# A nanobody interface with a ParB/Sulfiredoxin domain-containing protein

## The starting design

The target is a ParB/Sulfiredoxin domain-containing protein from Actinomycetes, and the binder is a 115-residue nanobody, numbered sequentially rather than by an antibody scheme.

Target sequence: MLTVVQVLGMSSEDEMVSCFLSGELSSQRFGQNLRSHLAAAGQAEQLLTHPDLSDAGANFARRALLAATRGYGENRDLFENFPPEVTWTRALLSADEAASVRYLEYSYWVELSGGSRRPTDAAARIKAGLRAFDVSNEPFVDAAQALIRGERFPPLILVGEKQDNLVCLEGHLRLTAYAIVGFPTDIECLIGTAPTMGRWAQ

Starting design: QVQLQESGGGLVQPGGSLRLSCAASGSTFGALDLGWYRQPPGKQREWVATINYRGDTKYADSVKGRFAISRDNAKNTVYLQMNDLKPEDTAVYYCNAKLMYSASWGQGTQVTVSS

Structure prediction before any mutation:
Amino acid sequence: MLTVVQVLGMSSEDEMVSCFLSGELSSQRFGQNLRSHLAAAGQAEQLLTHPDLSDAGANFARRALLAATRGYGENRDLFENFPPEVTWTRALLSADEAASVRYLEYSYWVELSGGSRRPTDAAARIKAGLRAFDVSNEPFVDAAQALIRGERFPPLILVGEKQDNLVCLEGHLRLTAYAIVGFPTDIECLIGTAPTMGRWAQ
Amino acid sequence: QVQLQESGGGLVQPGGSLRLSCAASGSTFGALDLGWYRQPPGKQREWVATINYRGDTKYADSVKGRFAISRDNAKNTVYLQMNDLKPEDTAVYYCNAKLMYSASWGQGTQVTVSS
Repeated sequence: MLTVVQVLGMSSEDEMVSCFLSGELSSQRFGQNLRSHLAAAGQAEQLLTHPDLSDAGANFARRALLAATRGYGENRDLFENFPPEVTWTRALLSADEAASVRYLEYSYWVELSGGSRRPTDAAARIKAGLRAFDVSNEPFVDAAQALIRGERFPPLILVGEKQDNLVCLEGHLRLTAYAIVGFPTDIECLIGTAPTMGRWAQ
Repeated sequence: QVQLQESGGGLVQPGGSLRLSCAASGSTFGALDLGWYRQPPGKQREWVATINYRGDTKYADSVKGRFAISRDNAKNTVYLQMNDLKPEDTAVYYCNAKLMYSASWGQGTQVTVSS
């Protein structure tokens, strides 16, 4: 039986939003759209790359960006049925704990993992050359190669009703890349808990 | 990015039926989780039904037994068959699609149930 995750300290909604957007800024899929929103708002990329979490104006600007791009706080898109009050903590995952994280319950991730929503099963299928819905696995392979070259990834963002049975909110690509390379120890994450998180994190 | 277009709304008397359609483009349809939502006049948007890639369906309690969601992957279309319509089903109905990390919405189609 795996132990509970190693808690490093309290985190916050502002830290989670900052980490989420920072991860998306480096993404080929989302980065260009996010930069367009920054430019339209007259905001520098340093809002996301060098966040000052003590700056309430900057925190508001980041929340507004996540609302505009992903529906945060607006009960739409990715954040449909996301609880309004979430307790955030900073933690480290062991390899076994990271392997126990489930993808969110969208068809792509269910099919990629063969139904289990487990990153280990997804990694095995990727290595076997299987492609969920004929979607390329190249982004996972590229991310795994980046890990092998020594790149460090931002914290995963994980949620649950409690600090077990966690579901990935942000970092599915990174989680899968970790599984491909065999899960390093001490993977950094933010964990959000709320009693009603099961409505989102099924 | 997924683009969605609803059709099939209209005016119907109580007890009547309508079939809504939603055509999807711009992504692999088979990978989509599809759903219907509605926004009654003066109220917040509420969930109606969902269908995943395997064809498993879920329904809001208020529509169970009256509404049926289905998908036709060959036509890239999701349907909502609405039977035994009631005045409280009056709403703008929205199609929803989820792919990997993203969700998309159609523009909506009006359903009015009026005696």

Nothing here is measured: every structure and every effect on binding is a computed prediction.

The binder's CDR1 and CDR2 loops sit against target Y106, S107, E111 and F133. CDR3 reaches target R29, F30, R70, Y108 and W109, and forms a salt bridge with target E80. Framework residues Y37 and W105 hydrogen-bond to target E80 and D77, respectively. Each mutant is built on the current lead, the best design so far, and compared with it.

## Polar contacts around target S107 and E80

The first mutant is D33->F, in CDR1. The aspartate packs against target Y106 and S107 and hydrogen-bonds to both the side chain and backbone of S107. As a result of the swap, predicted affinity decreases sharply. The mutant has no reliable pose, probably because a bulky ring cannot replace these hydrogen bonds.

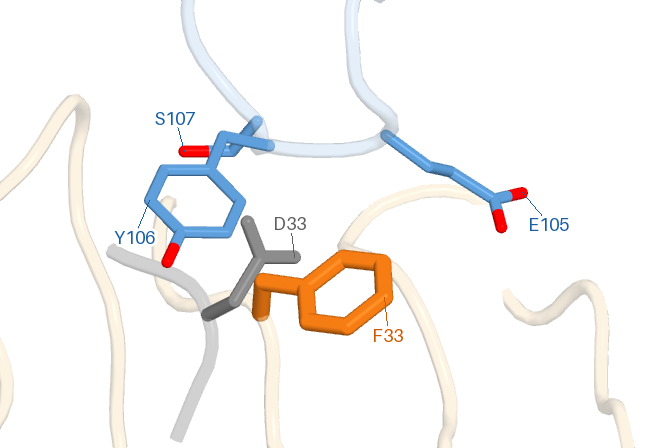
D33->F beside target E105, Y106 and S107, with the old side chain gray, the new one orange and target residues blue. Dashes in these pictures mark polar contacts in a single prediction; the description keeps to bonds found in a majority of the models.

K98->H changes the CDR3 lysine that pairs with target E80 and rests against target Y106. Relative to the current lead, it makes the nanobody a much poorer predicted binder. Again no dependable pose emerges. Histidine is shorter and mostly neutral, so it may lack the reach and charge that suit this site.

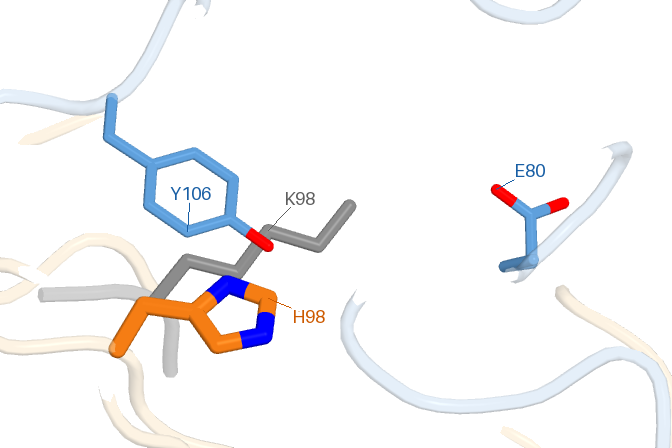
K98->H with target E80 and Y106.

Consider Y53->E, in CDR2. The tyrosine packs on target S107, E111 and F133, hydrogen-bonds to E111, and bonds to S107 through its backbone. Predicted affinity is lowered. Glutamate keeps the S107 and F133 contacts and adds a hydrogen bond to S107, but it puts a negative charge near E111, likely trading a favorable bond for repulsion.

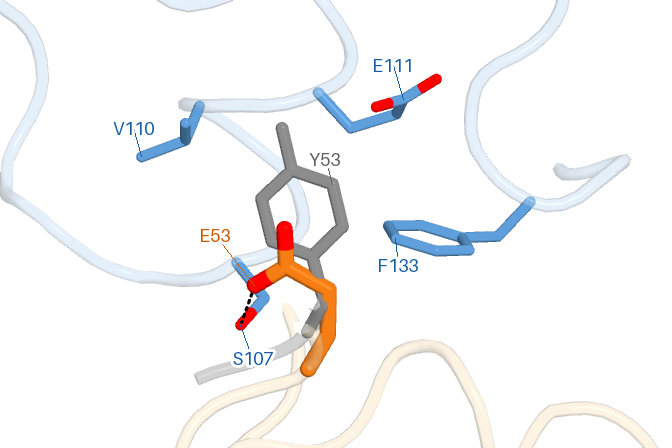
Y53->E with target S107, V110, E111 and F133.

## CDR1 and CDR3 near target F133 and V135

G30->R replaces a CDR1 glycine that only grazes target F133. The likely effect is that binding gets stronger. Arginine packs on F133, plausibly because its long side chain can cover an aromatic surface that glycine cannot. This mutant becomes the current lead.

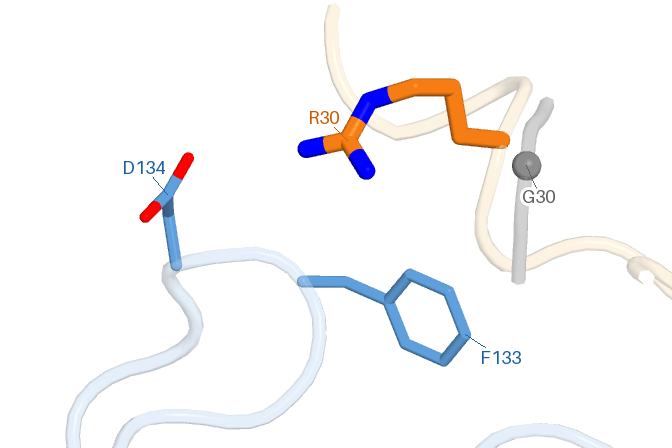
G30->R with target F133 and D134.

T28->V/L99->Y alters a CDR1 and a CDR3 residue, neither in steady contact with the target. As a result of the pair, predicted affinity increases greatly. V28 brushes target V135, and Y99 brushes target Y106, Y108 and V135. Such light contacts do not explain so large a gain, and this mutant cannot apportion the credit. Both swaps are carried forward.

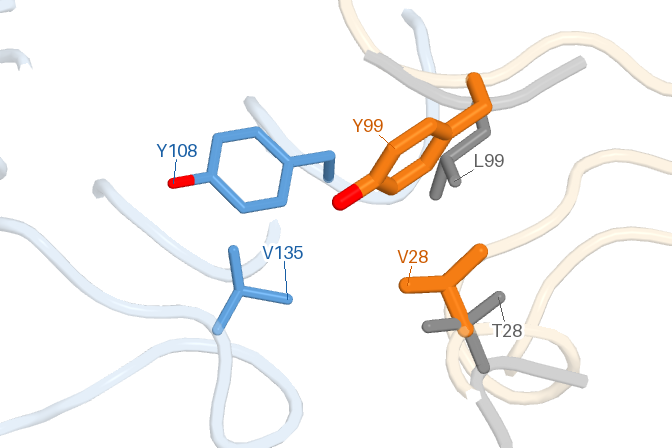
T28->V/L99->Y with target Y108 and V135.

## The three loops around target F133 and F30

In A31->S/Y101->W, the old CDR1 alanine packs on target F133. The old CDR3 tyrosine packs on target R29, F30 and W109, and its backbone bonds to target R70. The pair makes the nanobody a far poorer predicted binder. Both new residues keep those contacts, but binder R30 loses its packing on F133 and a salt bridge with target D134. A disturbed CDR1 may be responsible, though either swap could be the cause.

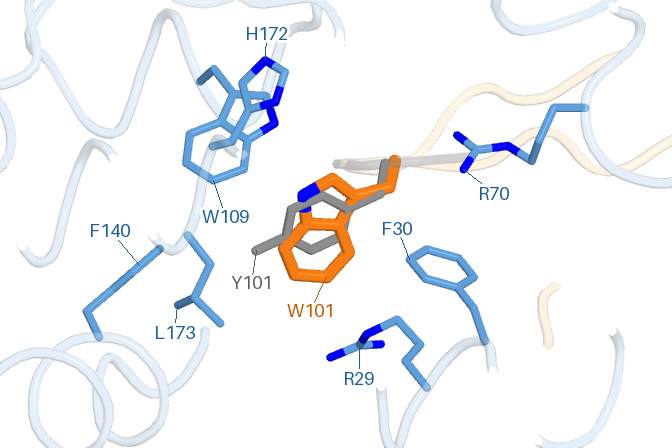
Y101->W with target R29, F30, R70, W109 and H172.

Consider Y53->R/Y99->L. In the current lead, Y53 contacts target S107, V110, E111 and F133, while Y99 lightly touches target Y106, Y108 and V135. Predicted affinity is greatly lowered, and no reliable pose is found. A positive charge near E111 does not rescue the pair, perhaps because the ring at 53 matters, although the two swaps are confounded.

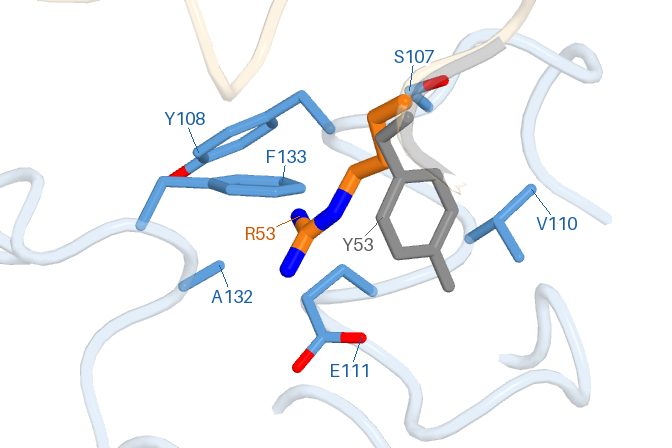
Y53->R, laid onto the current lead's pose, with target S107, V110, E111 and F133.

Y101->S/S102->D changes adjacent CDR3 residues. Y101 lies against target R29, F30 and W109 with a backbone bond to target R70, and S102 skims target R70 and Y106. Binding is expected to get stronger. S101 keeps the backbone bond and adds a side-chain hydrogen bond to R70, while D102 packs on F30. Binder Y99 and M100 now pack on target R29, suggesting that removing the ring lets the loop settle differently. Neither swap is isolated, and both enter the current lead.

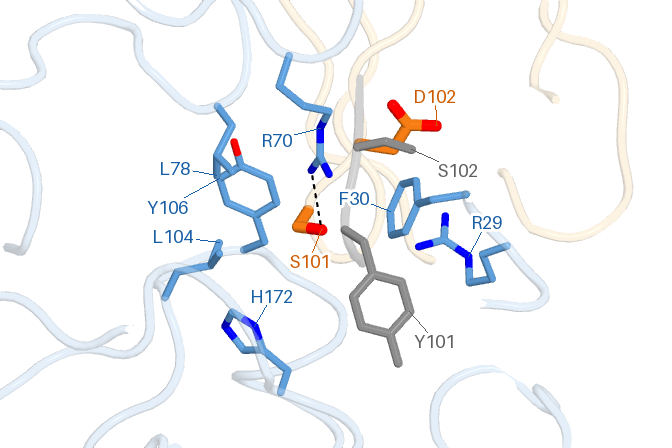
Y101->S/S102->D with target R29, F30, R70 and Y106.

## Contacts along target Y106 to V110

In A31->N/M100->A, the old alanine rests on target F133. The CDR3 methionine packs on target R29, Y108 and W109, with a backbone bond to W109. As a result of the swaps, predicted affinity decreases steeply. A100 makes only glancing contacts. N31 and binder Y99 gain backbone bonds to the target, but binder D33 and Y53 each lose a bond to target S107. The interface appears to shift, possibly because alanine leaves the methionine's space unfilled, though N31 may contribute.

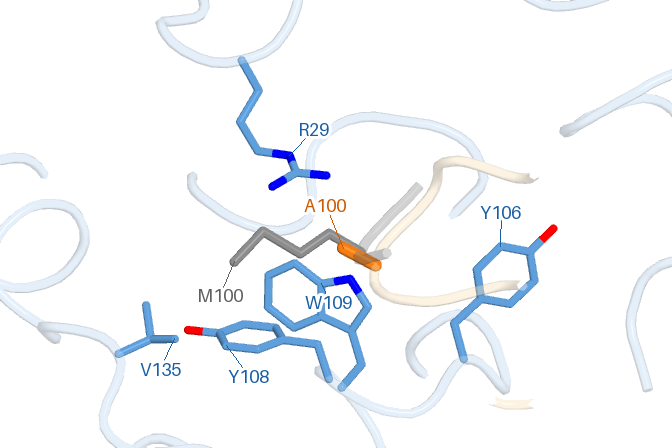
M100->A with target R29, Y106, Y108 and W109.

R54->K changes a CDR2 residue in marginal contact with target V110. Relative to the current lead, it makes the nanobody a roughly equivalent predicted binder. Lysine has no steady contact, and binder Y99 stops packing on target R29. Position 54 seems peripheral, and the lead keeps arginine.

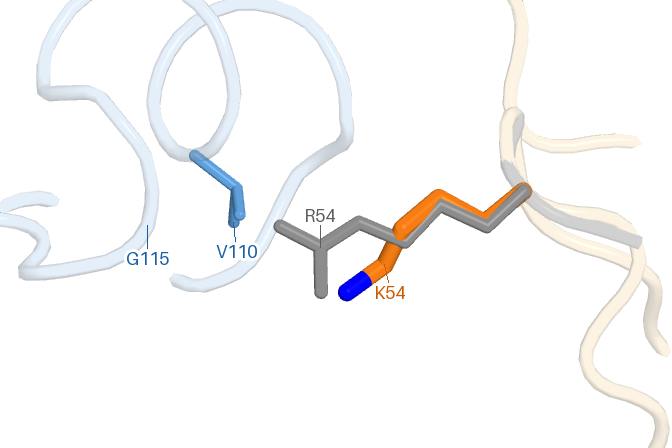
R54->K with target V110 and G115.

Consider K98->V/M100->V. The lysine contacts target E80 and Y106, and the methionine contacts target R29, Y108 and W109. Predicted affinity is lowered by a wide margin. The valines still pack on Y106, Y108 and W109, and binder S101 gains packing on Y106. However, the E80 salt bridge, the R29 contact at 100 and the backbone bond to W109 disappear. Short, branched side chains probably lack the necessary reach at one or both positions.

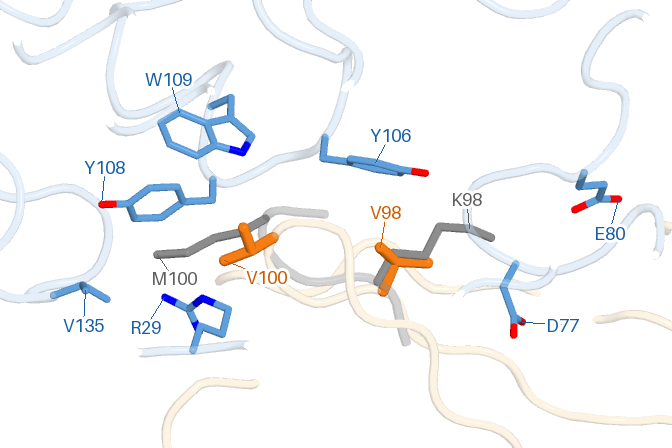
K98->V/M100->V with target R29, E80, Y106, Y108 and W109.

## CDR1 and CDR3 near target R29, S107 and D77

Y99->L/D102->A replaces residues that pack on target R29 and F30, respectively. The likely effect is that binding gets weaker. A102 still packs on F30, but L99 only grazes target R29 and Y106. The cost may come from losing the ring, or from removing a negative charge near target R29 and R70.

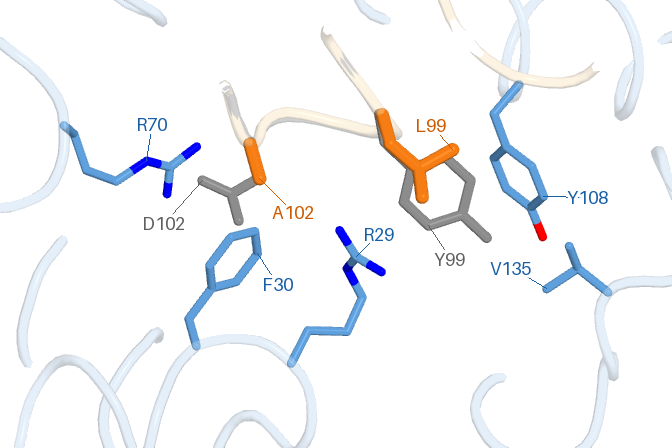
Y99->L/D102->A with target R29, F30, R70 and Y108.

L32->Y/D33->E alters a CDR1 leucine that skims target S107 and the aspartate that hydrogen-bonds to it. As a result of the pair, predicted affinity decreases greatly. Y32 remains marginal, E33 has no steady contact, and binder Y53 loses its backbone bond to S107. New contacts, including a salt bridge from binder D102 to target R29, do not compensate. Glutamate preserves the charge, so aspartate's shorter length probably matters, although Y32 may share responsibility.

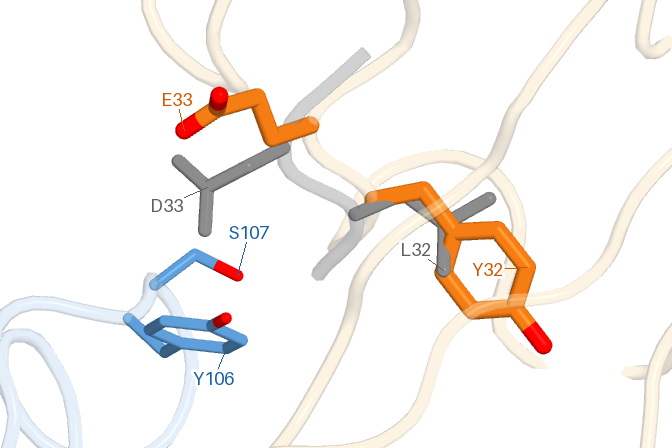
L32->Y/D33->E with target Y106 and S107.

Y99->I/D102->S again changes the residues lying against target R29 and F30. Relative to the current lead, it makes the nanobody a poorer predicted binder. I99 just reaches target Y106, and S102 only brushes target F30, R70 and Y106. Looser packing is a plausible cause, but the two positions cannot be separated.

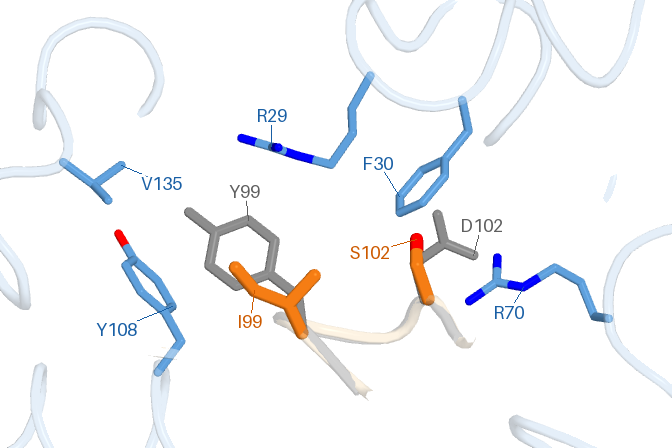
Y99->I/D102->S with target R29, F30, R70 and Y108.

Consider A103->V, at a CDR3 residue that packs on target D77. Predicted affinity is neither clearly raised nor lowered. Valine keeps that contact, while binder K98 loses its salt bridge with target E80 and binder Y99 its packing on target R29. The contacts do not explain the even result, which cautions against treating either lost interaction as indispensable. The lead keeps alanine.

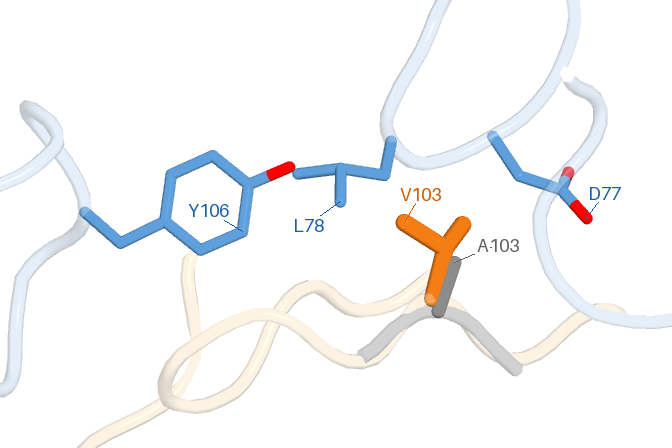
A103->V with target D77, L78 and Y106.

## The final design

The best design carries T28->V/G30->R/L99->Y/Y101->S/S102->D. Its interface is modelled with confidence, and it is predicted to bind far better than the starting design.

Final sequence: QVQLQESGGGLVQPGGSLRLSCAASGSVFRALDLGWYRQPPGKQREWVATINYRGDTKYADSVKGRFAISRDNAKNTVYLQMNDLKPEDTAVYYCNAKYMSDASWGQGTQVTVSS

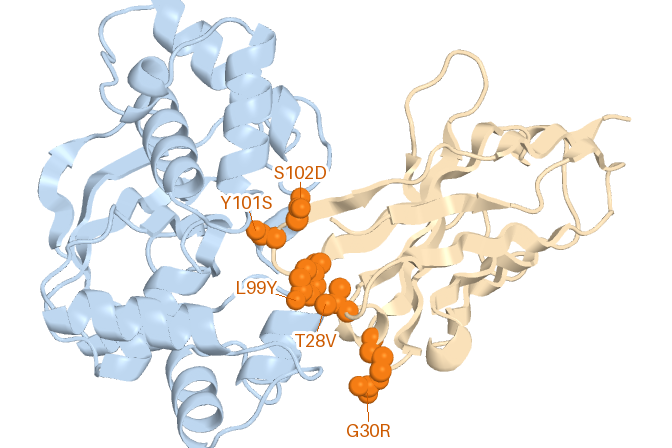
The final complex, with the target pale blue, the binder pale orange and side chains that differ from the start as orange spheres.

## What the target wants from a binder

Around target S107, the predictions favor a short hydrogen-bonding aspartate at binder position 33 and a tyrosine at 53 that also reaches target E111 and F133. Arginine at 30 adds packing on F133, beside alanine at 31. In CDR3, they favor a long lysine at 98 between target Y106 and E80, and a flexible methionine at 100 against target R29, Y108 and W109. Framework Y37 and W105 bond to target E80 and D77 but are never varied.

The predictions also favor tyrosine at 99 with valine at 28, and a small polar serine at 101 facing target R70 with aspartate at 102 against target F30. The evidence for these comes only from paired swaps. Positions 54 and 103 tolerate the conservative changes tried.

The predictions argue against longer or bulkier residues at 33, a negative charge at 53, and shorter side chains at 98 or 100. Every mutant that replaces Y99 with an aliphatic residue or alters A31 also fares worse, though always with a second swap present.